# An antibody Fv against the ribonuclease P protein component

A phenylalanine on one of the target's helices marked this site, with hydrophobic strand residues beside it and lysines and arginines around it. The target was the ribonuclease P protein component from Alphaproteobacteria.

Target sequence: MEVLISPLRKRSQFLRIAQKGRKFSSAGLILQMHKLDEVTDAKIQGGKRIIEVGYTASQKVGSAIYRNKAKRRLRSIAMKVLLKHAKWGHEYVLIARRSTNGVDFNSLTRELEHCLKKLNVYRK

Starting Fv: VH: EVQLQESGPGLVKPGGSLSLSCAASGFTFSNFDMSWVRQTPERGLEWVAYIDAVTGSRYAPSTVKGRFTVSRDNAKNTLYLQMNSLTSEDTAVYYCAANPIYFDNDFQYWGQGTLVTVSS VL: DIQMTQSPASLSASVGDRVTITCRASENIKKYLAWYQQKPGKSPKLLVYNADDLEEGVPSRFSGSGSGTDFSLTISSLQPEDFATYYCQHSSEYTWTFGSGTKLEIK

Co-folded model of the target and the binder:
């Protein structure tokens, strides 16, 4: 079954993942995940499985320009990595760090794969 | 349900030391930056300590820097505040507070508060 | 350190009144400003974040506004449960400071 990535947008969704989920910190990003208690039909759309993914960058990253750049980079690696390798039935948040913009794209991609493996949500 | 519960003794003499703790439950403690905030009727609310959940970096305002040391134990879901060289100006209600690591330093969750009295 | 000047220190009003509480930062803090409500004997409760975003569960009669250095909290029609002390807090940088508070009392 094909997987689609959909953005998390509401503060309450981010709070739920922070309250209930686990995280792993790499040099260039932090991955949070939360296993859904029950996967409903709302997580299947047009015969495709939906994985909701959030992207955040706080003042710790820098100014708005740096925060927006970091979020764009995180979205790009999410499309490359999470679409193929993230376990369904989970929600994810990619969190930018001060270092996110300084890590090359291929390294950031490998870090995200490592985070998935460490959190036991890596799909082969 | 998110719960933060401060504990510690209530009375100490000037020049003395006191250690506070805050037990956290109902949320993944390691996902939250933690703070201590104190309050008096005269001065209102004052942030007095912060510890980053990811880096462990600690910050405190000049009013208490060098005297107050914040720490955390993620295995025990507990936040600590070591207070040294106390004066009567440190008499206050002390709250622990929590904020998700990616929110911009709002104090999202608060404990019930514990009264610390510094008096002869 | 960024100083927060909050006014008025106290305010008497009747149920149904519209009230506005102000907060001024000593430096530009963009929209990094929060508002808290505290009832007697209780801990503070987050009402507004990012200057004008309402926390979930907060009634729509509350609104925040402002950016830069000048901010306000408005309650459009006071209810009995709104009589409390209100604090602003800058959330910019590592030196977080609160306003001195505004005690809102029944006239």

All structures and outcomes were computed, with each effect inferred by comparing modelled interfaces, and none was measured. H: and L: mark the binder's heavy and light chains, each numbered sequentially, while unprefixed residues belong to the target. Each step was compared with the baseline, the best design up to that point.

## CDR-H3 and its neighbours

Step 1 combined H:p.Gln108Arg and H:p.Tyr109Ile in CDR-H3 with L:p.Tyr32Val in CDR-L1, and was predicted to weaken binding. H:Gln108 had hydrogen-bonded to Arg11, whereas arginine put like charges close together. The other swaps removed tyrosine hydrogen bonds to Gln19 and Arg67. Any of these changes could have contributed.

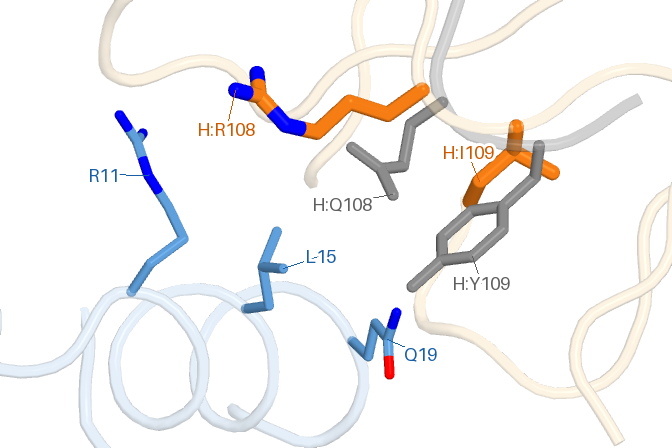
H:p.Gln108Arg and H:p.Tyr109Ile near Arg11, Leu15 and Gln19, with old side chains gray, new ones orange and target residues blue. Throughout, dashed lines are the polar contacts of just the one model drawn; only those that persist from model to model count as bonds in the text.

In step 2, the CDR-H3 swaps H:p.Ile101Trp, H:p.Asp104Asn and H:p.Tyr109Pro were together predicted to weaken binding. Tryptophan kept isoleucine's contacts with Ile30 and Ile95 but traded Lys23 for Lys60. Asparagine lost aspartate's hydrogen bond to the Gln59 backbone, and proline could not replace tyrosine's bond to Gln19.

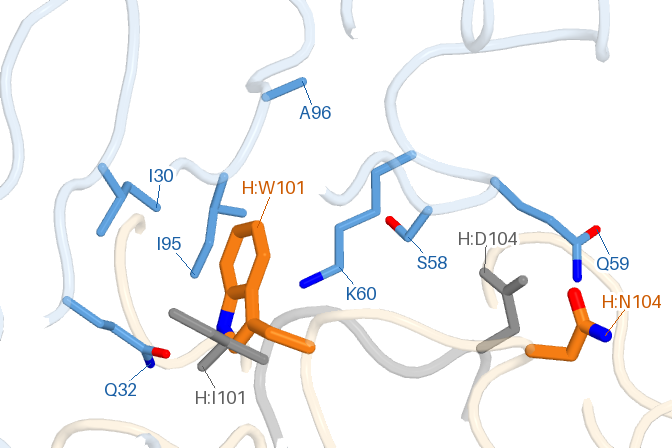
H:p.Ile101Trp and H:p.Asp104Asn near Ile30, Gln59, Lys60 and Ile95.

## CDR-H1 and CDR-H2

Step 3 brought H:p.Phe32Trp in CDR-H1, H:p.Thr55Gln in CDR-H2 and H:p.Gln108Asn, and weaker binding was predicted. Tryptophan still lay against Ala18 and Gln19 and added a hydrogen bond to the Ala18 backbone, while H:Gln55 stayed marginal near Arg97. However, the shorter H:Asn108 only grazed Arg11 and Leu15, and the salt bridge from H:Asp52 to Lys60 disappeared.

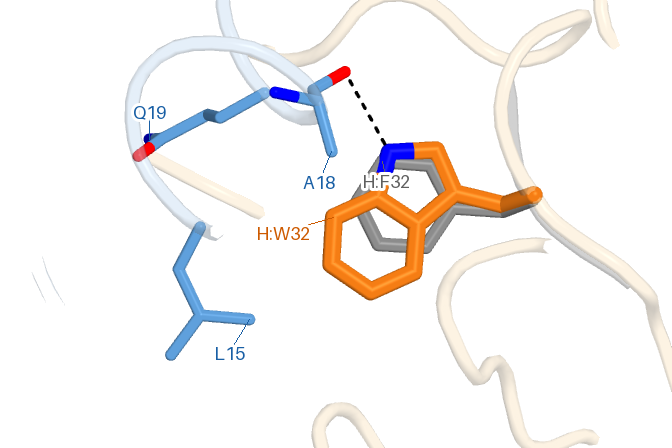
H:p.Phe32Trp beside Leu15, Ala18 and Gln19.

Step 4's swaps, H:p.Val54Leu and H:p.Thr55Ser in CDR-H2 and L:p.Glu93Asp in CDR-L3, were predicted to weaken binding. Leucine met Ile30 as valine had, and the other positions had scarcely engaged the target. H:Ile101 lost touch with Ile30, but polar contacts formed with Lys23 and Arg11, so the cause was unclear.

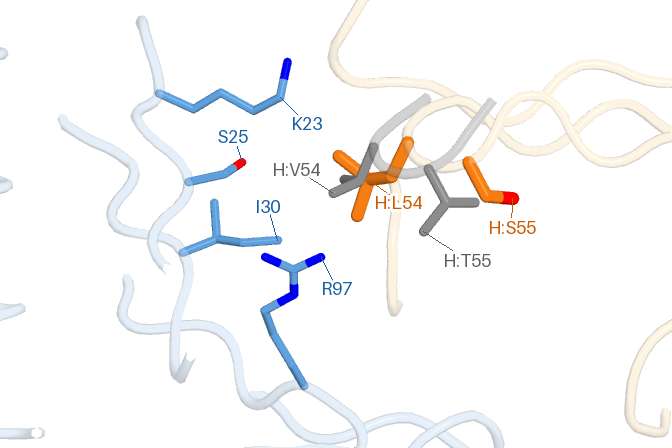
H:p.Val54Leu and H:p.Thr55Ser near Lys23, Ile30 and Arg97.

## Facing the target's strands

Step 5, H:p.Ile101Phe in CDR-H3, was predicted to strengthen binding and became the baseline. Phenylalanine retained the contacts with Lys23, Ile30 and Ile95, and its backbone gained a hydrogen bond to Lys60. The ring probably suited this largely nonpolar surface and settled the loop against it.

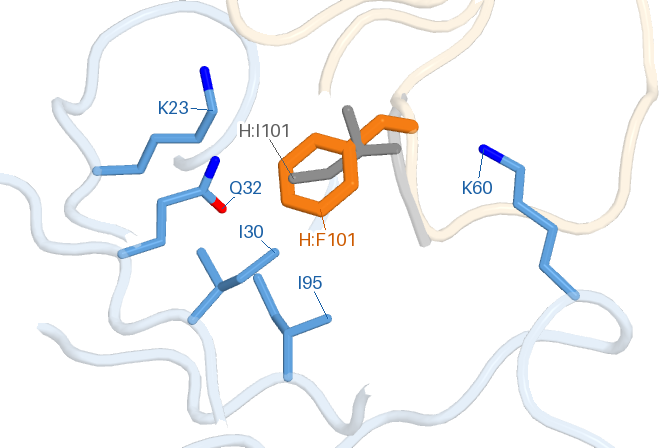
H:p.Ile101Phe among Lys23, Ile30, Lys60 and Ile95.

With H:p.Val54Ile in step 6, predicted binding was essentially unchanged, so valine stayed. Isoleucine kept Ile30 and also reached Lys23, but the extra methylene apparently added little.

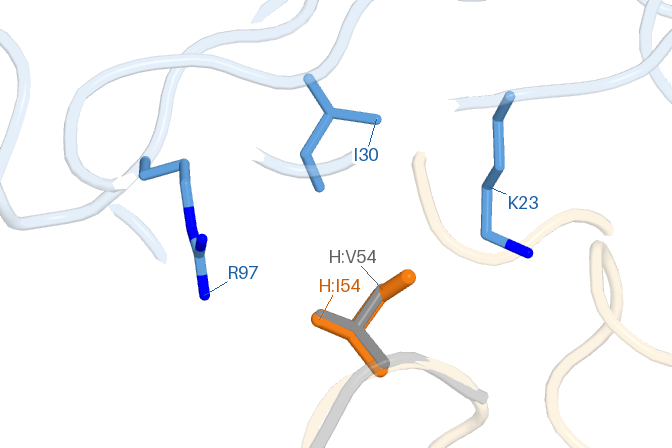
H:p.Val54Ile near Lys23, Ile30 and Arg97.

Step 7 tried H:p.Ser30Asp in CDR-H1, which left predicted binding about level and was not retained. Aspartate added a salt bridge to Lys23 alongside the existing backbone hydrogen bond. Such ion pairs often gain little, because both charges must give up water.

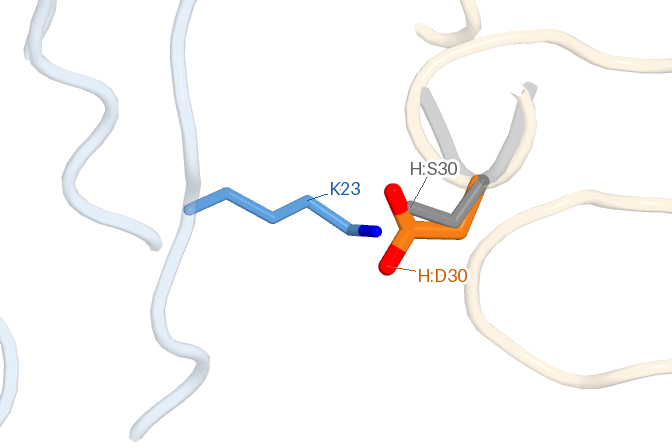
H:p.Ser30Asp beside Lys23.

## Along the helix from Arg11 to Lys20

Step 8 joined H:p.Phe27Ser and H:p.Thr28Tyr in CDR-H1 with H:p.Gln108Trp, and was predicted to weaken binding sharply. H:Phe27 had rested against Gln19, H:Thr28 had hydrogen-bonded to the backbone of Gln19 and Gly21, and H:Gln108 had engaged Arg11 and Leu15. The variant could not be placed reliably, so its contacts were unknown. Disturbing both ends of the helix may have unseated it.

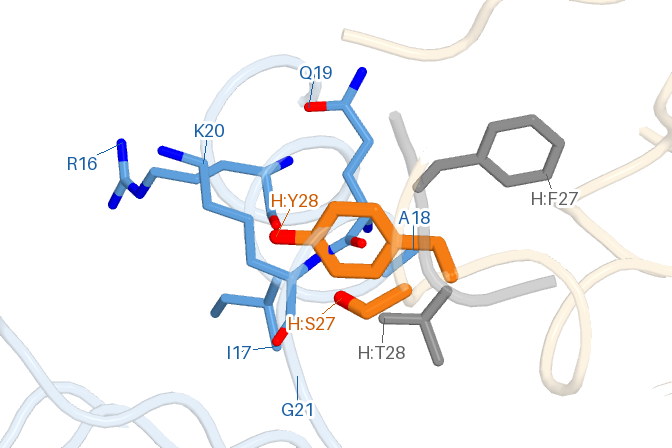
H:p.Thr28Tyr and H:p.Phe27Ser laid onto the earlier design's pose, near Ala18, Gln19 and Gly21.

In step 9, H:p.Tyr102Lys in CDR-H3 was predicted to weaken binding severely. Tyrosine had bridged helix and strands, contacting Phe14, Gln32, Thr56 and Ile95 and hydrogen-bonding to Gln32 and the Phe14 backbone. Lysine reached only Phe14 and Thr56, and neighbouring H:Phe101 lost Ile30 and its bond to Lys60. A flexible, charged chain was probably a poor substitute for the ring and its hydroxyl.

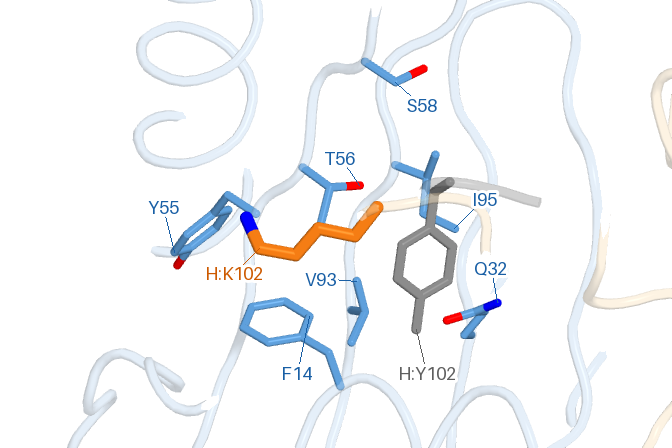
H:p.Tyr102Lys among Phe14, Gln32, Thr56 and Ile95.

Step 10 combined H:p.Ser30Asp, H:p.Pro100Val in CDR-H3 and L:p.Glu93Gly. Together they were predicted to strengthen binding, and all entered the baseline. The Lys23 salt bridge returned, and valine kept proline's contact with Ala18 while H:Phe32 took over Leu15. Where glutamate had been peripheral, L:Gly93 made a backbone hydrogen bond to Gln59, and L:Tyr94 now leaned on Lys60. Since the aspartate alone had been neutral, the gain probably came from valine, glycine or both.

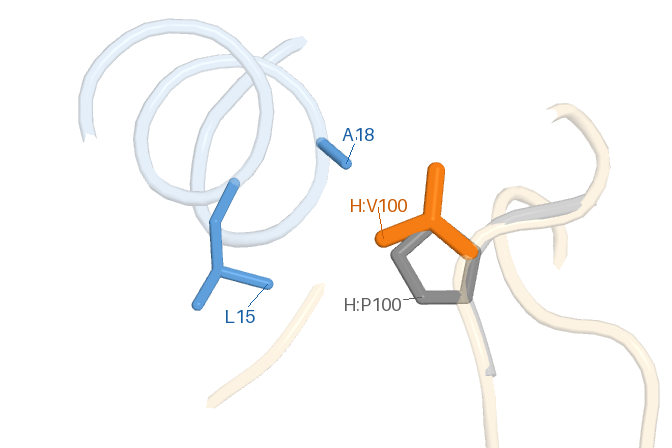
H:p.Pro100Val beside Leu15 and Ala18.

Step 11, H:p.Gln108Ile, made no clear difference to predicted binding and was set aside. Isoleucine stayed against Leu15 but lost the hydrogen bond to Arg11, while H:Asp104 gained one to Gln59. The Arg11 bond therefore looked dispensable, and unlikely to explain the earlier losses by itself.

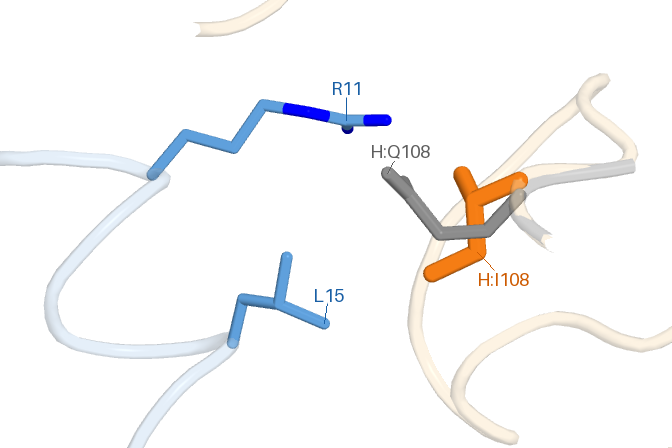
H:p.Gln108Ile near Arg11 and Leu15.

For H:p.Phe103Leu in CDR-H3, step 12, the prediction was weaker binding. Phenylalanine had spanned Arg11, Phe14 and Leu15, but leucine reached only Leu15. H:Phe32 also lost Leu15, and H:Gln108 its Arg11 bond. Hydrophobicity alone seemed insufficient without the breadth of the ring.

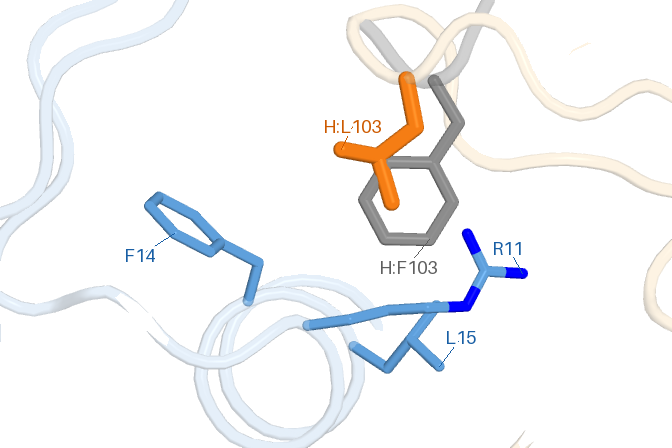
H:p.Phe103Leu against Arg11, Phe14 and Leu15.

Step 13 put H:p.Phe103Ala and H:p.Asp104Gln together with L:p.Ser91Gly in CDR-L3, and was predicted to weaken binding greatly. Alanine made no lasting contact, and glutamine abandoned Ser58 and the Gln59 hydrogen bonds to lie against Lys60. L:Gly91 merely brushed Gln59, as serine had, while H:Tyr102 lost Gln32. Removing the ring plausibly contributed, though the swaps were not separated.

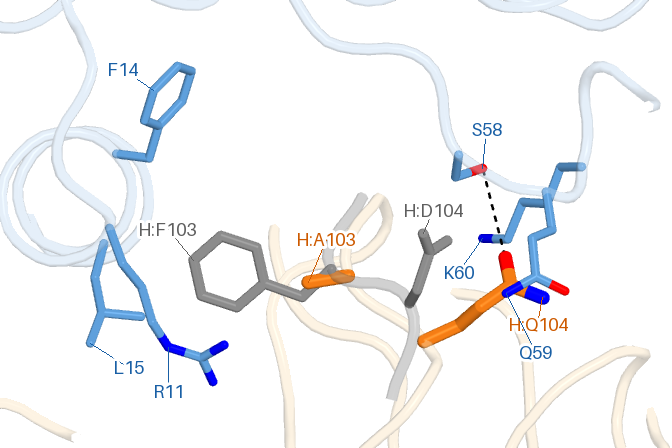
H:p.Asp104Gln and H:p.Phe103Ala near Arg11, Phe14, Leu15, Gln59 and Lys60.

## The light chain and the rim

Step 14, the framework swap L:p.Tyr49Leu, left predicted binding much the same and was not kept. Leucine lay against Arg11 as tyrosine had, suggesting that this contact needed no aromatic ring.

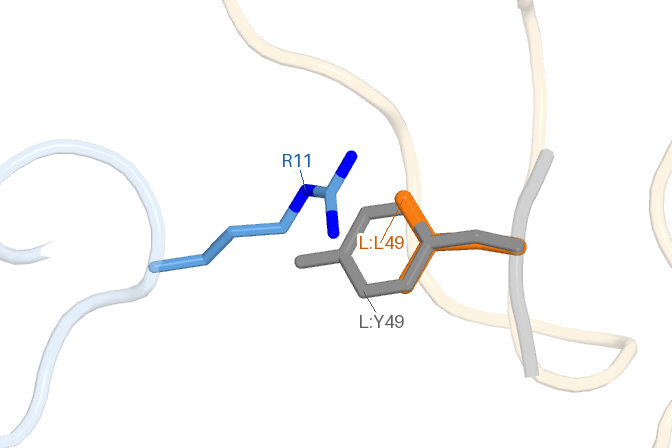
L:p.Tyr49Leu beside Arg11.

The reversion H:p.Asp30Ser in step 15 was predicted to be neutral, so aspartate remained. The Lys23 salt bridge vanished, but the backbone bond persisted and H:Asn31 gained a hydrogen bond to that lysine. As in step 7, the charge seemed optional.

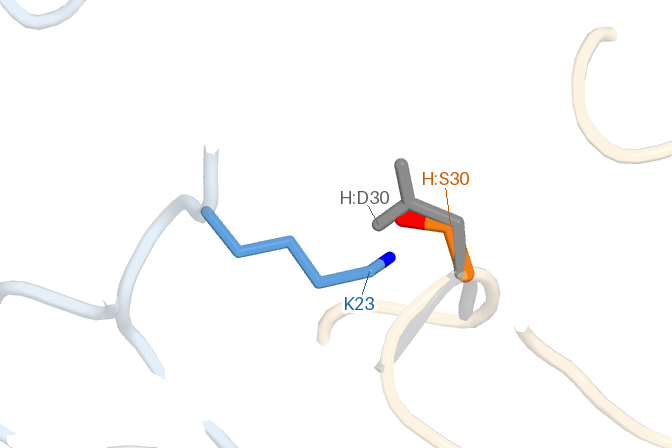
H:p.Asp30Ser beside Lys23.

In step 16, H:p.Tyr102Leu, H:p.Asp104Gly and L:p.Tyr32Asp were predicted to weaken binding. Leucine touched Phe14 and Leu15 but lost tyrosine's hydrogen bonds and its reach to the strands. H:Gly104 and L:Asp32 both let go of Gln59, and nearby contacts rearranged, so no single swap could be blamed.

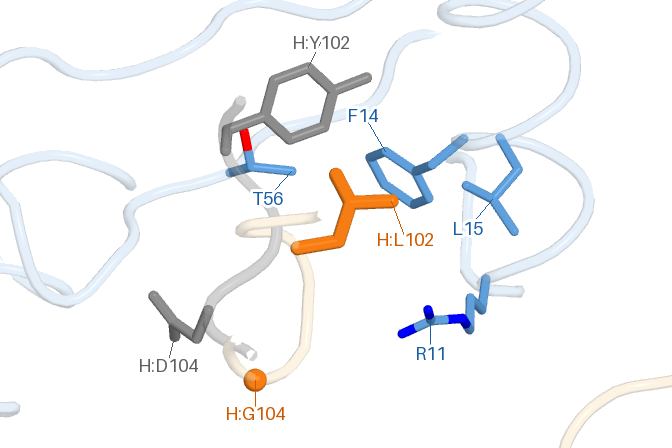
H:p.Tyr102Leu and H:p.Asp104Gly near Arg11, Phe14, Leu15 and Thr56, with the old binder laid onto the new pose.

Step 17, L:p.Glu55Tyr in CDR-L2, scarcely moved predicted binding and was not adopted. Glutamate's salt bridge to Arg11 gave way to a ring contact with Leu15, and H:Gln108 also released Arg11. The new packing may have offset those polar losses.

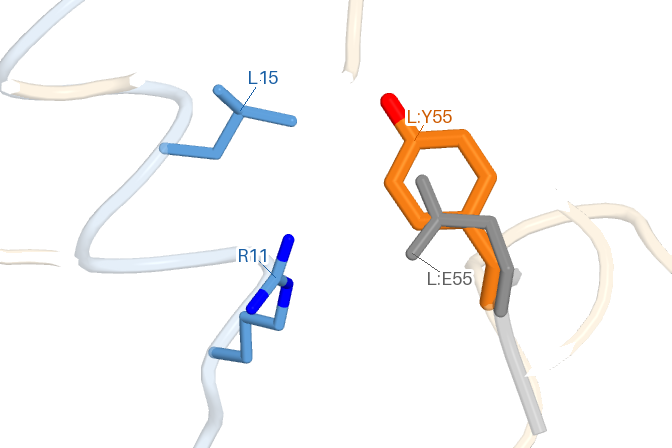
L:p.Glu55Tyr near Arg11 and Leu15.

## The whole interface

The best design was the step 10 baseline, carrying H:p.Ser30Asp, H:p.Pro100Val, H:p.Ile101Phe and L:p.Glu93Gly. It was predicted to bind far more strongly than the start, with a confidently modelled interface.

Final Fv: VH: EVQLQESGPGLVKPGGSLSLSCAASGFTFDNFDMSWVRQTPERGLEWVAYIDAVTGSRYAPSTVKGRFTVSRDNAKNTLYLQMNSLTSEDTAVYYCAANVFYFDNDFQYWGQGTLVTVSS VL: DIQMTQSPASLSASVGDRVTITCRASENIKKYLAWYQQKPGKSPKLLVYNADDLEEGVPSRFSGSGSGTDFSLTISSLQPEDFATYYCQHSSGYTWTFGSGTKLEIK

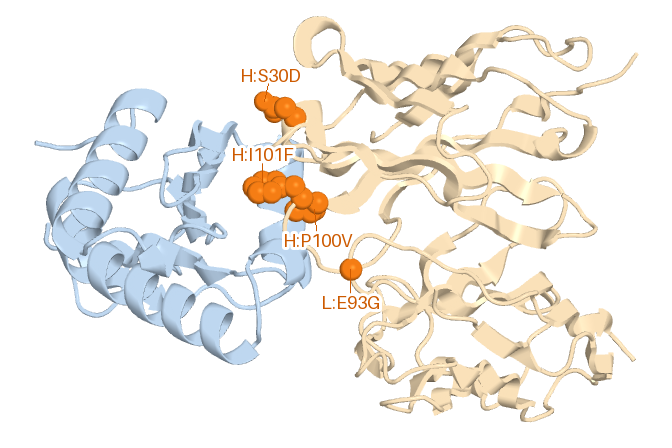
The final complex, with the target pale blue, the binder pale orange and side chains differing from the start as orange spheres.

Above all, the predictions favored an aromatic run in CDR-H3: H:Phe101 against Ile30 and Ile95, H:Tyr102 between Phe14 and the strands, and H:Phe103 across Arg11, Phe14 and Leu15. Each outperformed a non-aromatic alternative in a single swap. H:Val100 and L:Gly93 were favored jointly.

The supporting positions were H:Asp104 and L:Tyr32 at Gln59, and H:Phe27, H:Thr28 and H:Tyr109 at Gln19, although these were only changed in combinations. H:Asp33 and H:Asp52 paired with Lys60 but were never swapped. The rim was more permissive, accepting serine or aspartate at H:30, valine or isoleucine at H:54, glutamine or isoleucine at H:108, tyrosine or leucine at L:49, and glutamate or tyrosine at L:55.

The predictions argued against replacing the central rings and, more tentatively, against putting positive charge beside Arg11 or stripping Gln19 and Gln59 of their partners. On this basic site, they favored well-fitted aromatic side chains over additional salt bridges at the rim.